# Substitutions in a nanobody designed against hydroxymyristoyl-ACP dehydratase

The target is hydroxymyristoyl-ACP dehydratase from Bacteroidales.

Target sequence: MRKVPIIHGEGILNLIPQRPPIVMVGSFCGIEGNCSYSALTITADNIFCQGDELQEAGIIEHIAQSAAARIGYLYLQKNEPVPLGFIGSVDKLILHRLPKVGQELFTEITIIQEVFDITLISACVSAAEEMIAECRMKIFLDKK

Starting nanobody, numbered sequentially along the chain: EVQLVESGGGLVQAGGSLRLSCVASGIPPSLLNVAWYRQPPGNERDWVATIIGDSVIYADSVKGRFTVSRDNAKNTLYLQMNSLEPEDTATYYCWDVDRQIWGQGTLVTVSS

All structures and binding effects described here come from prediction, and none has been measured.

## Step 1: I52L and G53M

Pairing I52L with G53M in the binder's CDR2 is predicted to be strongly deleterious. In the starting design, I52 rests against Y73, L76 and Q77 of a target helix, while G53 only grazes the helix end. The variant cannot be placed reliably on the target. Leucine's different branching may spoil the fit, or methionine may crowd it, but the effects cannot be separated.

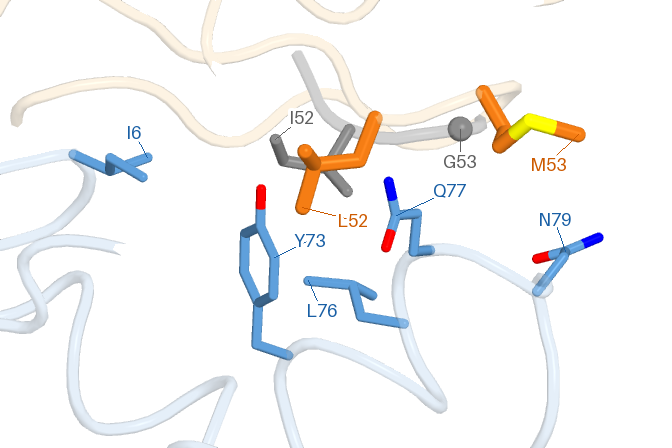
I52L and G53M near target I6, Y73, L76, Q77 and N79, with old side chains gray, new ones orange and target residues blue. The close-ups each come from a single predicted structure, whose polar contacts are dashed; only those that persist from model to model count as bonds in the text.

## Step 2: G53Q and I57S

The CDR2 substitutions G53Q and I57S are computed to be highly unfavorable. Binder I57 covers target I7, G11 and N14, a patch that a small, polar serine would probably leave exposed. No dependable complex emerges to confirm this, and the glutamine may share the blame.

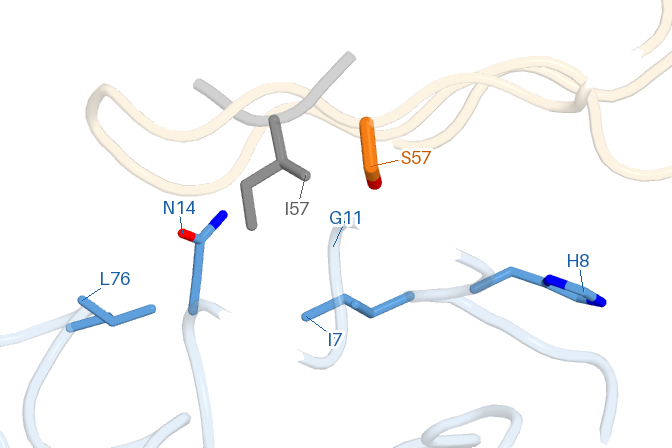
I57S beside target I7, H8, G11, N14 and L76.

## Step 3: D98F and Q100N

In CDR3, D98F with Q100N is predicted to be severely deleterious. In the current lead, D98 hydrogen-bonds to target Y73, and Q100 to target E32. Phenylalanine's side chain cannot make such a bond, and asparagine has less reach than glutamine, although the variant's binding geometry is too uncertain to inspect.

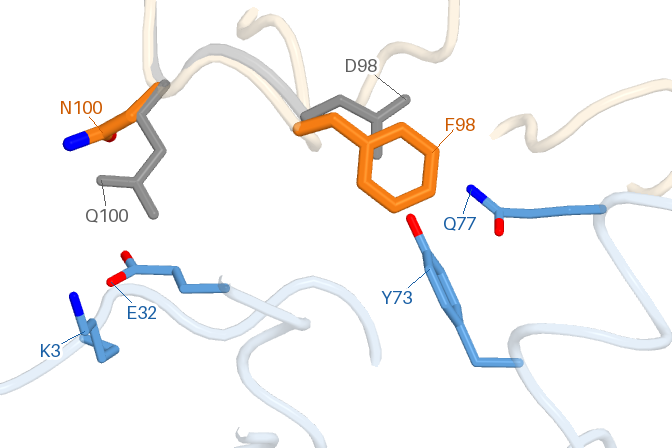
D98F and Q100N, overlaid on the earlier pose, with target K3, E32, Y73 and Q77.

## Step 4: T50I and I57N

A strongly unfavorable effect is computed for T50I and I57N in CDR2. Binder T50 hydrogen-bonds to the backbone of target I6, in a strand. Isoleucine removes the hydroxyl, while asparagine puts a polar amide where I57 offered a hydrophobic surface. Either could explain why no convincing complex is found.

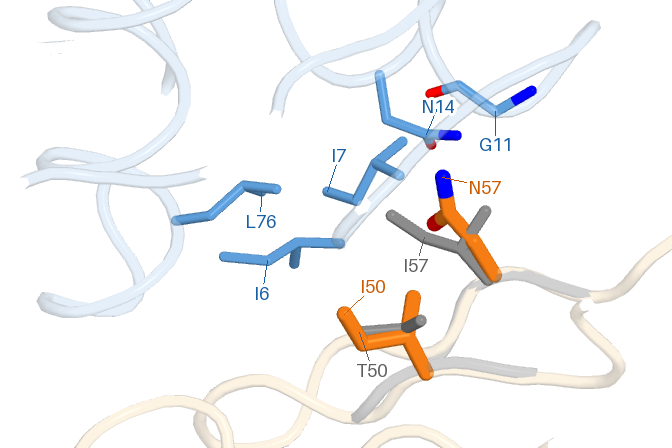
T50I and I57N, overlaid on the earlier pose, with target I6, I7, G11, N14 and L76.

## Step 5: D98N and Q100M

Together, D98N and Q100M in CDR3 are predicted to be strongly deleterious. Asparagine keeps aspartate's shape but loses the charge, which may weaken the bond to target Y73. Methionine cannot replace glutamine's bond to target E32. Without a reliable placement, both explanations remain inferences.

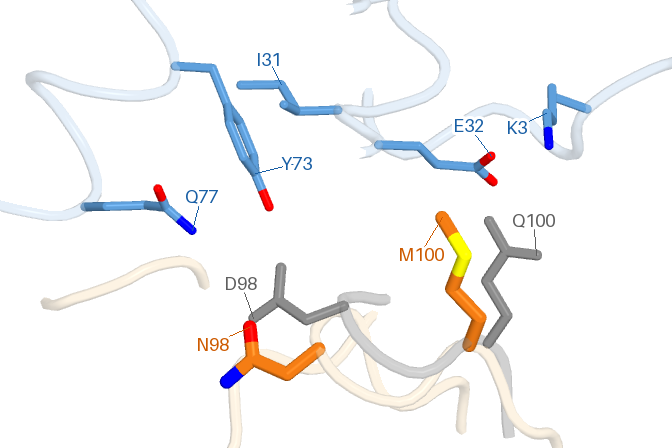
D98N and Q100M, overlaid on the earlier pose, with target K3, I31, E32, Y73 and Q77.

## Step 6: D54A

D54A in CDR2 is predicted to be neutral, and the starting design remains the current lead. Alanine gives up aspartate's side-chain hydrogen bond and packing with target N79, a loop residue, but keeps the backbone hydrogen bond. The bond from binder Q100 to target E32 also disappears, suggesting that these lost contacts contribute little.

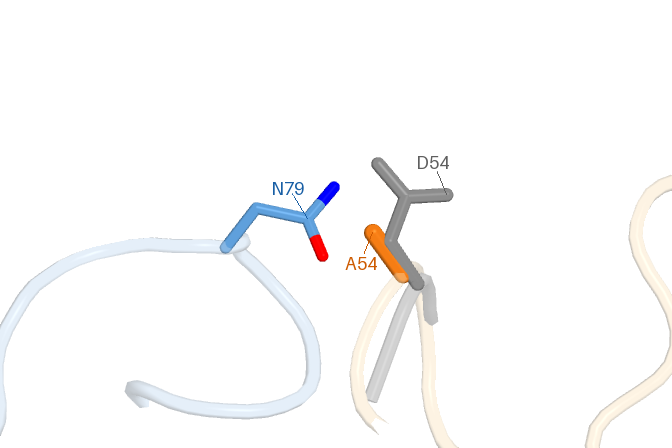
D54A next to target N79.

## Step 7: D98S

On its own, D98S is computed to be highly unfavorable. The variant has no trustworthy bound arrangement, so changing this CDR3 position is enough to unsettle the modelled complex. Serine is shorter than aspartate and uncharged, probably making it a poor partner for target Y73.

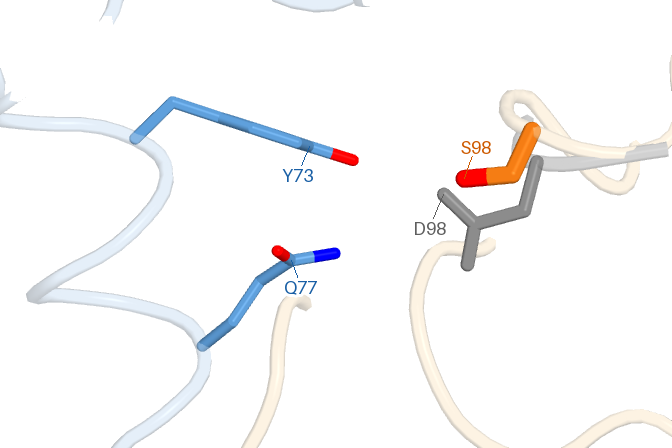
D98S, overlaid on the earlier pose, with target Y73 and Q77.

## Step 8: D98G

The prediction for D98G is strongly deleterious. Glycine leaves no side chain to meet target Y73 and may loosen CDR3. Its contacts cannot be read with confidence, but every replacement at position 98 so far has removed the carboxylate, a plausible common cause.

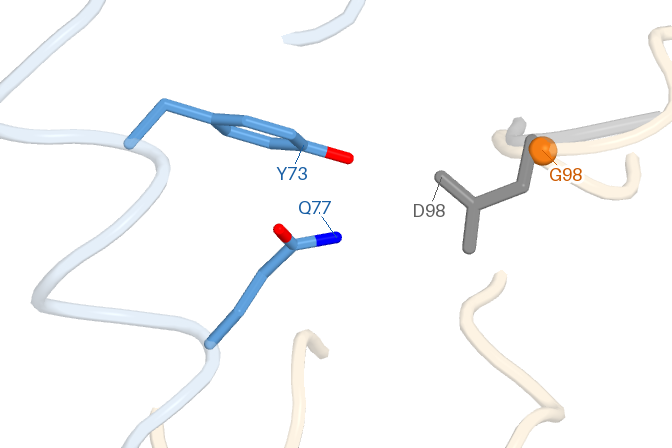
D98G, overlaid on the earlier pose, with target Y73 and Q77.

## Step 9: G53D

G53D in CDR2 is computed to be very unfavorable. Glycine lies lightly against target L76, Q77 and N79, whereas the variant finds no well-defined position. Backbone carbonyls exposed at a helix's C-terminal end make poor neighbors for a carboxylate, so charge may be responsible, though added bulk is also possible.

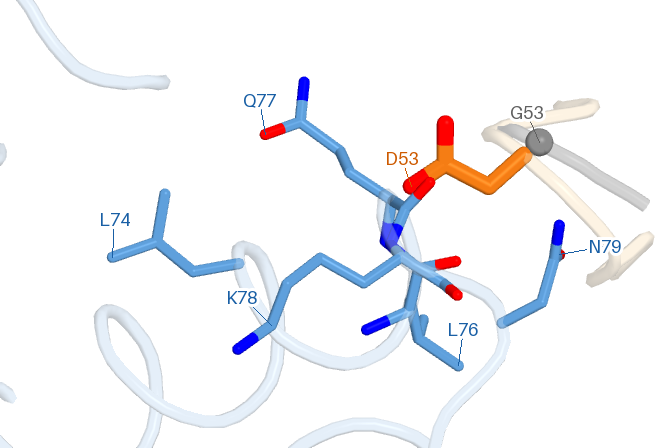
G53D, overlaid on the earlier pose, with target L74, L76, Q77, K78 and N79.

## Step 10: D98E

D98E is predicted to be beneficial, and this variant becomes the current lead. Glutamate keeps the hydrogen bond to target Y73 and adds one to Q77, presumably because its extra methylene carries the same charge farther. The salt bridge between binder framework K63 and target E10 is lost, so it appears dispensable.

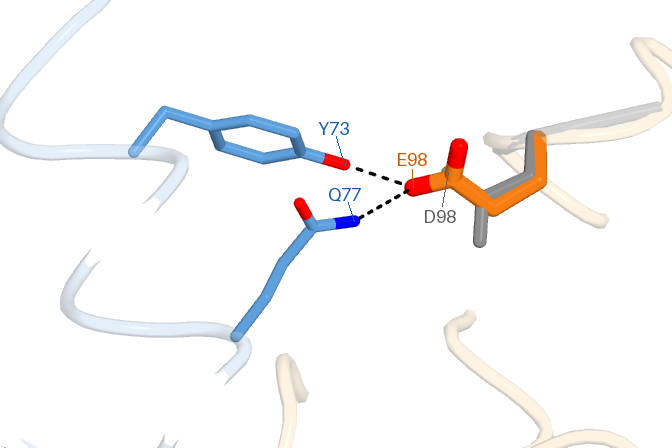
D98E with target Y73 and Q77.

## Step 11: I57H

Adding I57H to the current lead is computed to be strongly unfavorable. Isoleucine's fit against target I7, G11 and N14 gives way to an uncertain complex. Serine, asparagine and histidine differ in size but are all more polar, which suggests that this patch prefers an aliphatic group. Only histidine is tested alone.

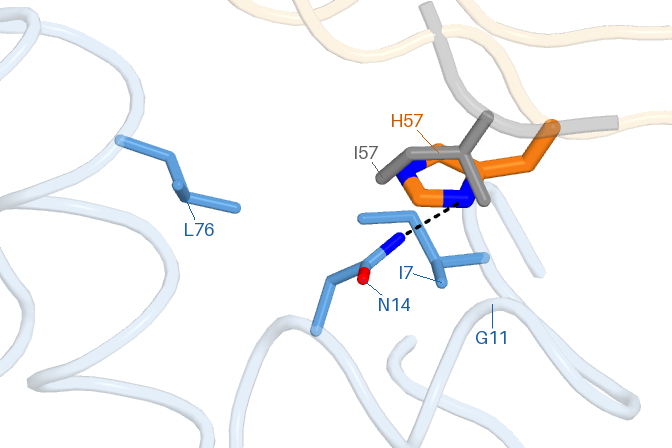
I57H with target I7, G11, N14 and L76.

## Step 12: G53N and D54T

G53N and D54T in CDR2 are computed to be favorable, and both join E98 in the current lead. Where glycine made little contact, N53 hydrogen-bonds to the backbone of target Q77 and leans on N79. Binder T54 keeps a side-chain hydrogen bond to target N79, without aspartate's packing or backbone bond.

Unlike aspartate, asparagine can donate a side-chain hydrogen bond to a carbonyl, which may suit the helix end. Glutamine can too, but in step 2 it is longer and accompanied by I57S. Neither of the present substitutions is tested alone, so the credit belongs to the pair.

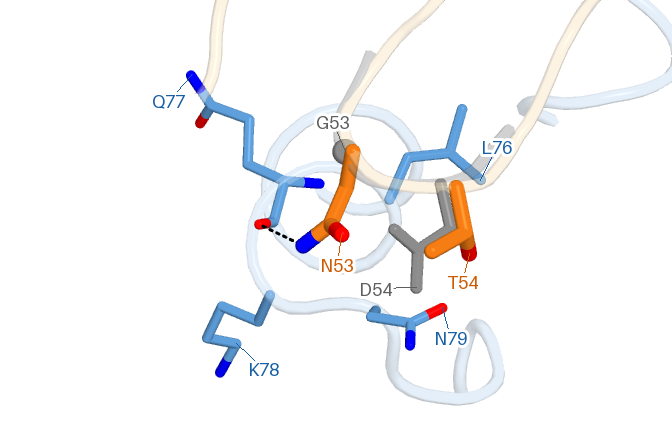
G53N and D54T with target L76, Q77, K78 and N79.

## Step 13: N53G and V97P

The reversion N53G, combined with V97P in CDR3, is predicted to be strongly deleterious. Glycine forfeits the bond to the target Q77 backbone. Proline still touches target I6, as valine did, but binder W95 loses target I6, W47 loses I7, and E98 loses its bond to Q77. New contacts from binder N33 to target Y73 and Q77, and from T50 to target I6, apparently do not compensate. Proline may distort CDR3, though its share of the harm is unknown.

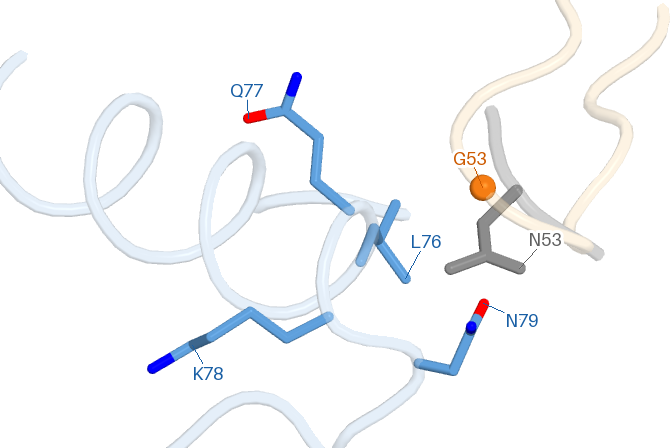
N53G with target L76, Q77, K78 and N79.

## Step 14: T50F

For T50F in CDR2, the computed effect is highly unfavorable. Threonine bonds to the target I6 backbone and sits against I7. Phenylalanine instead meets target I22, I47 and F48, with the nanobody bound in a different arrangement. The ring probably cannot fit the original site and, like isoleucine in step 4, lacks the hydroxyl.

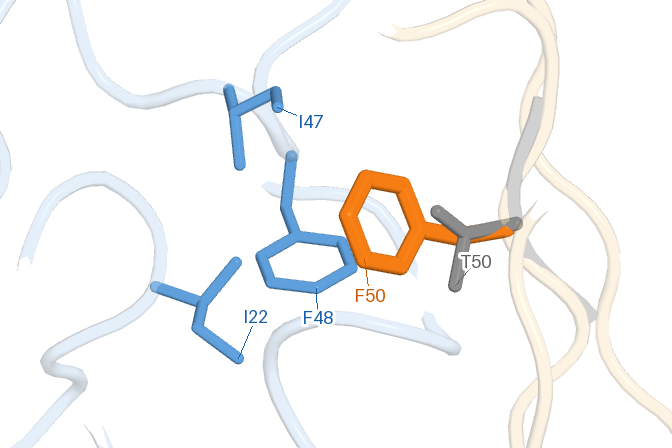
T50F, with the old binder overlaid on the new pose, beside target I22, I47 and F48.

## Step 15: S55N and Q100D

S55N in CDR2 and Q100D in CDR3 are predicted to be strongly beneficial, and both are kept. Serine only brushed target L76, whereas N55 nestles against it and hydrogen-bonds to target N79. Binder D100 gives up the bond to target E32 and has no lasting target contact. The new contacts make N55 the likelier source of the gain, but an indirect effect of D100 cannot be excluded.

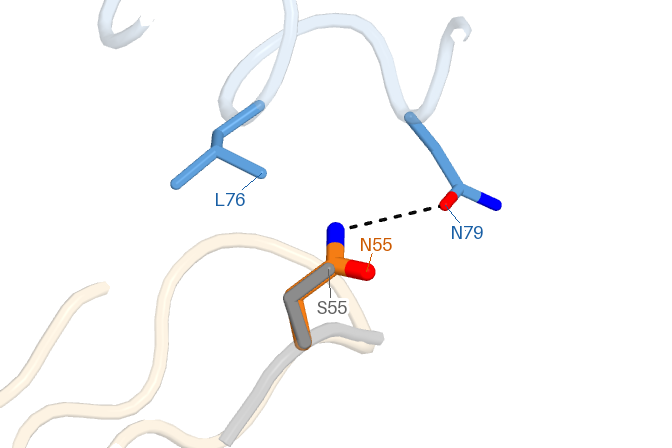
S55N with target L76 and N79.

## What the target wants from a binder

The best design carries G53N, D54T, S55N, D98E and Q100D. It is predicted to be far more favorable than the starting design, with a confidently modelled interface.

Final sequence: EVQLVESGGGLVQAGGSLRLSCVASGIPPSLLNVAWYRQPPGNERDWVATIINTNVIYADSVKGRFTVSRDNAKNTLYLQMNSLEPEDTATYYCWDVERDIWGQGTLVTVSS

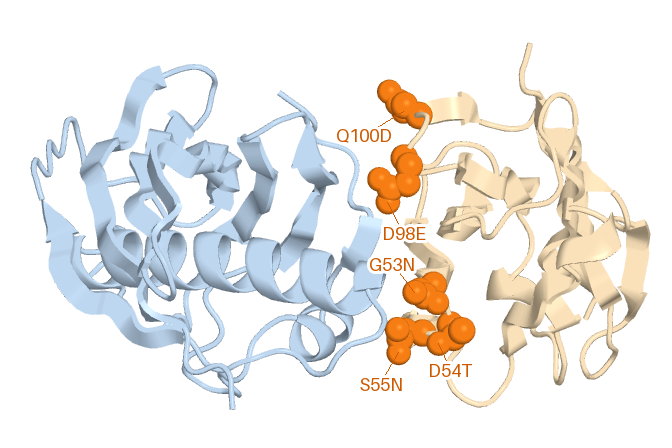
The whole final complex, with the target pale blue, the binder pale orange and side chains that differ from the start as orange spheres.

Along target V4 to H8, the predictions favor an aromatic and aliphatic surface, supplied by binder Y37, W47, W95, V97 and W102, although these aromatics are never varied. They also favor a small hydroxyl-bearing residue at binder position 50 for the target I6 backbone, and isoleucine at 57 over target I7, G11 and N14.

Around target Y73 to N79, the favored binder combines hydrophobic I52, a carboxylate at 98 (preferably glutamate), and the neutral hydrogen-bonding residues N53, T54 and N55. Position 54 tolerates alanine in the starting design, and the bonds to target E10 and E32 appear expendable.

The predictions argue against removing the acid at binder position 98, adding one at 53, or placing a polar residue at 57 or a bulky hydrophobic one at 50. I52L, G53M, G53Q and V97P also deserve caution, though each is seen only alongside another substitution.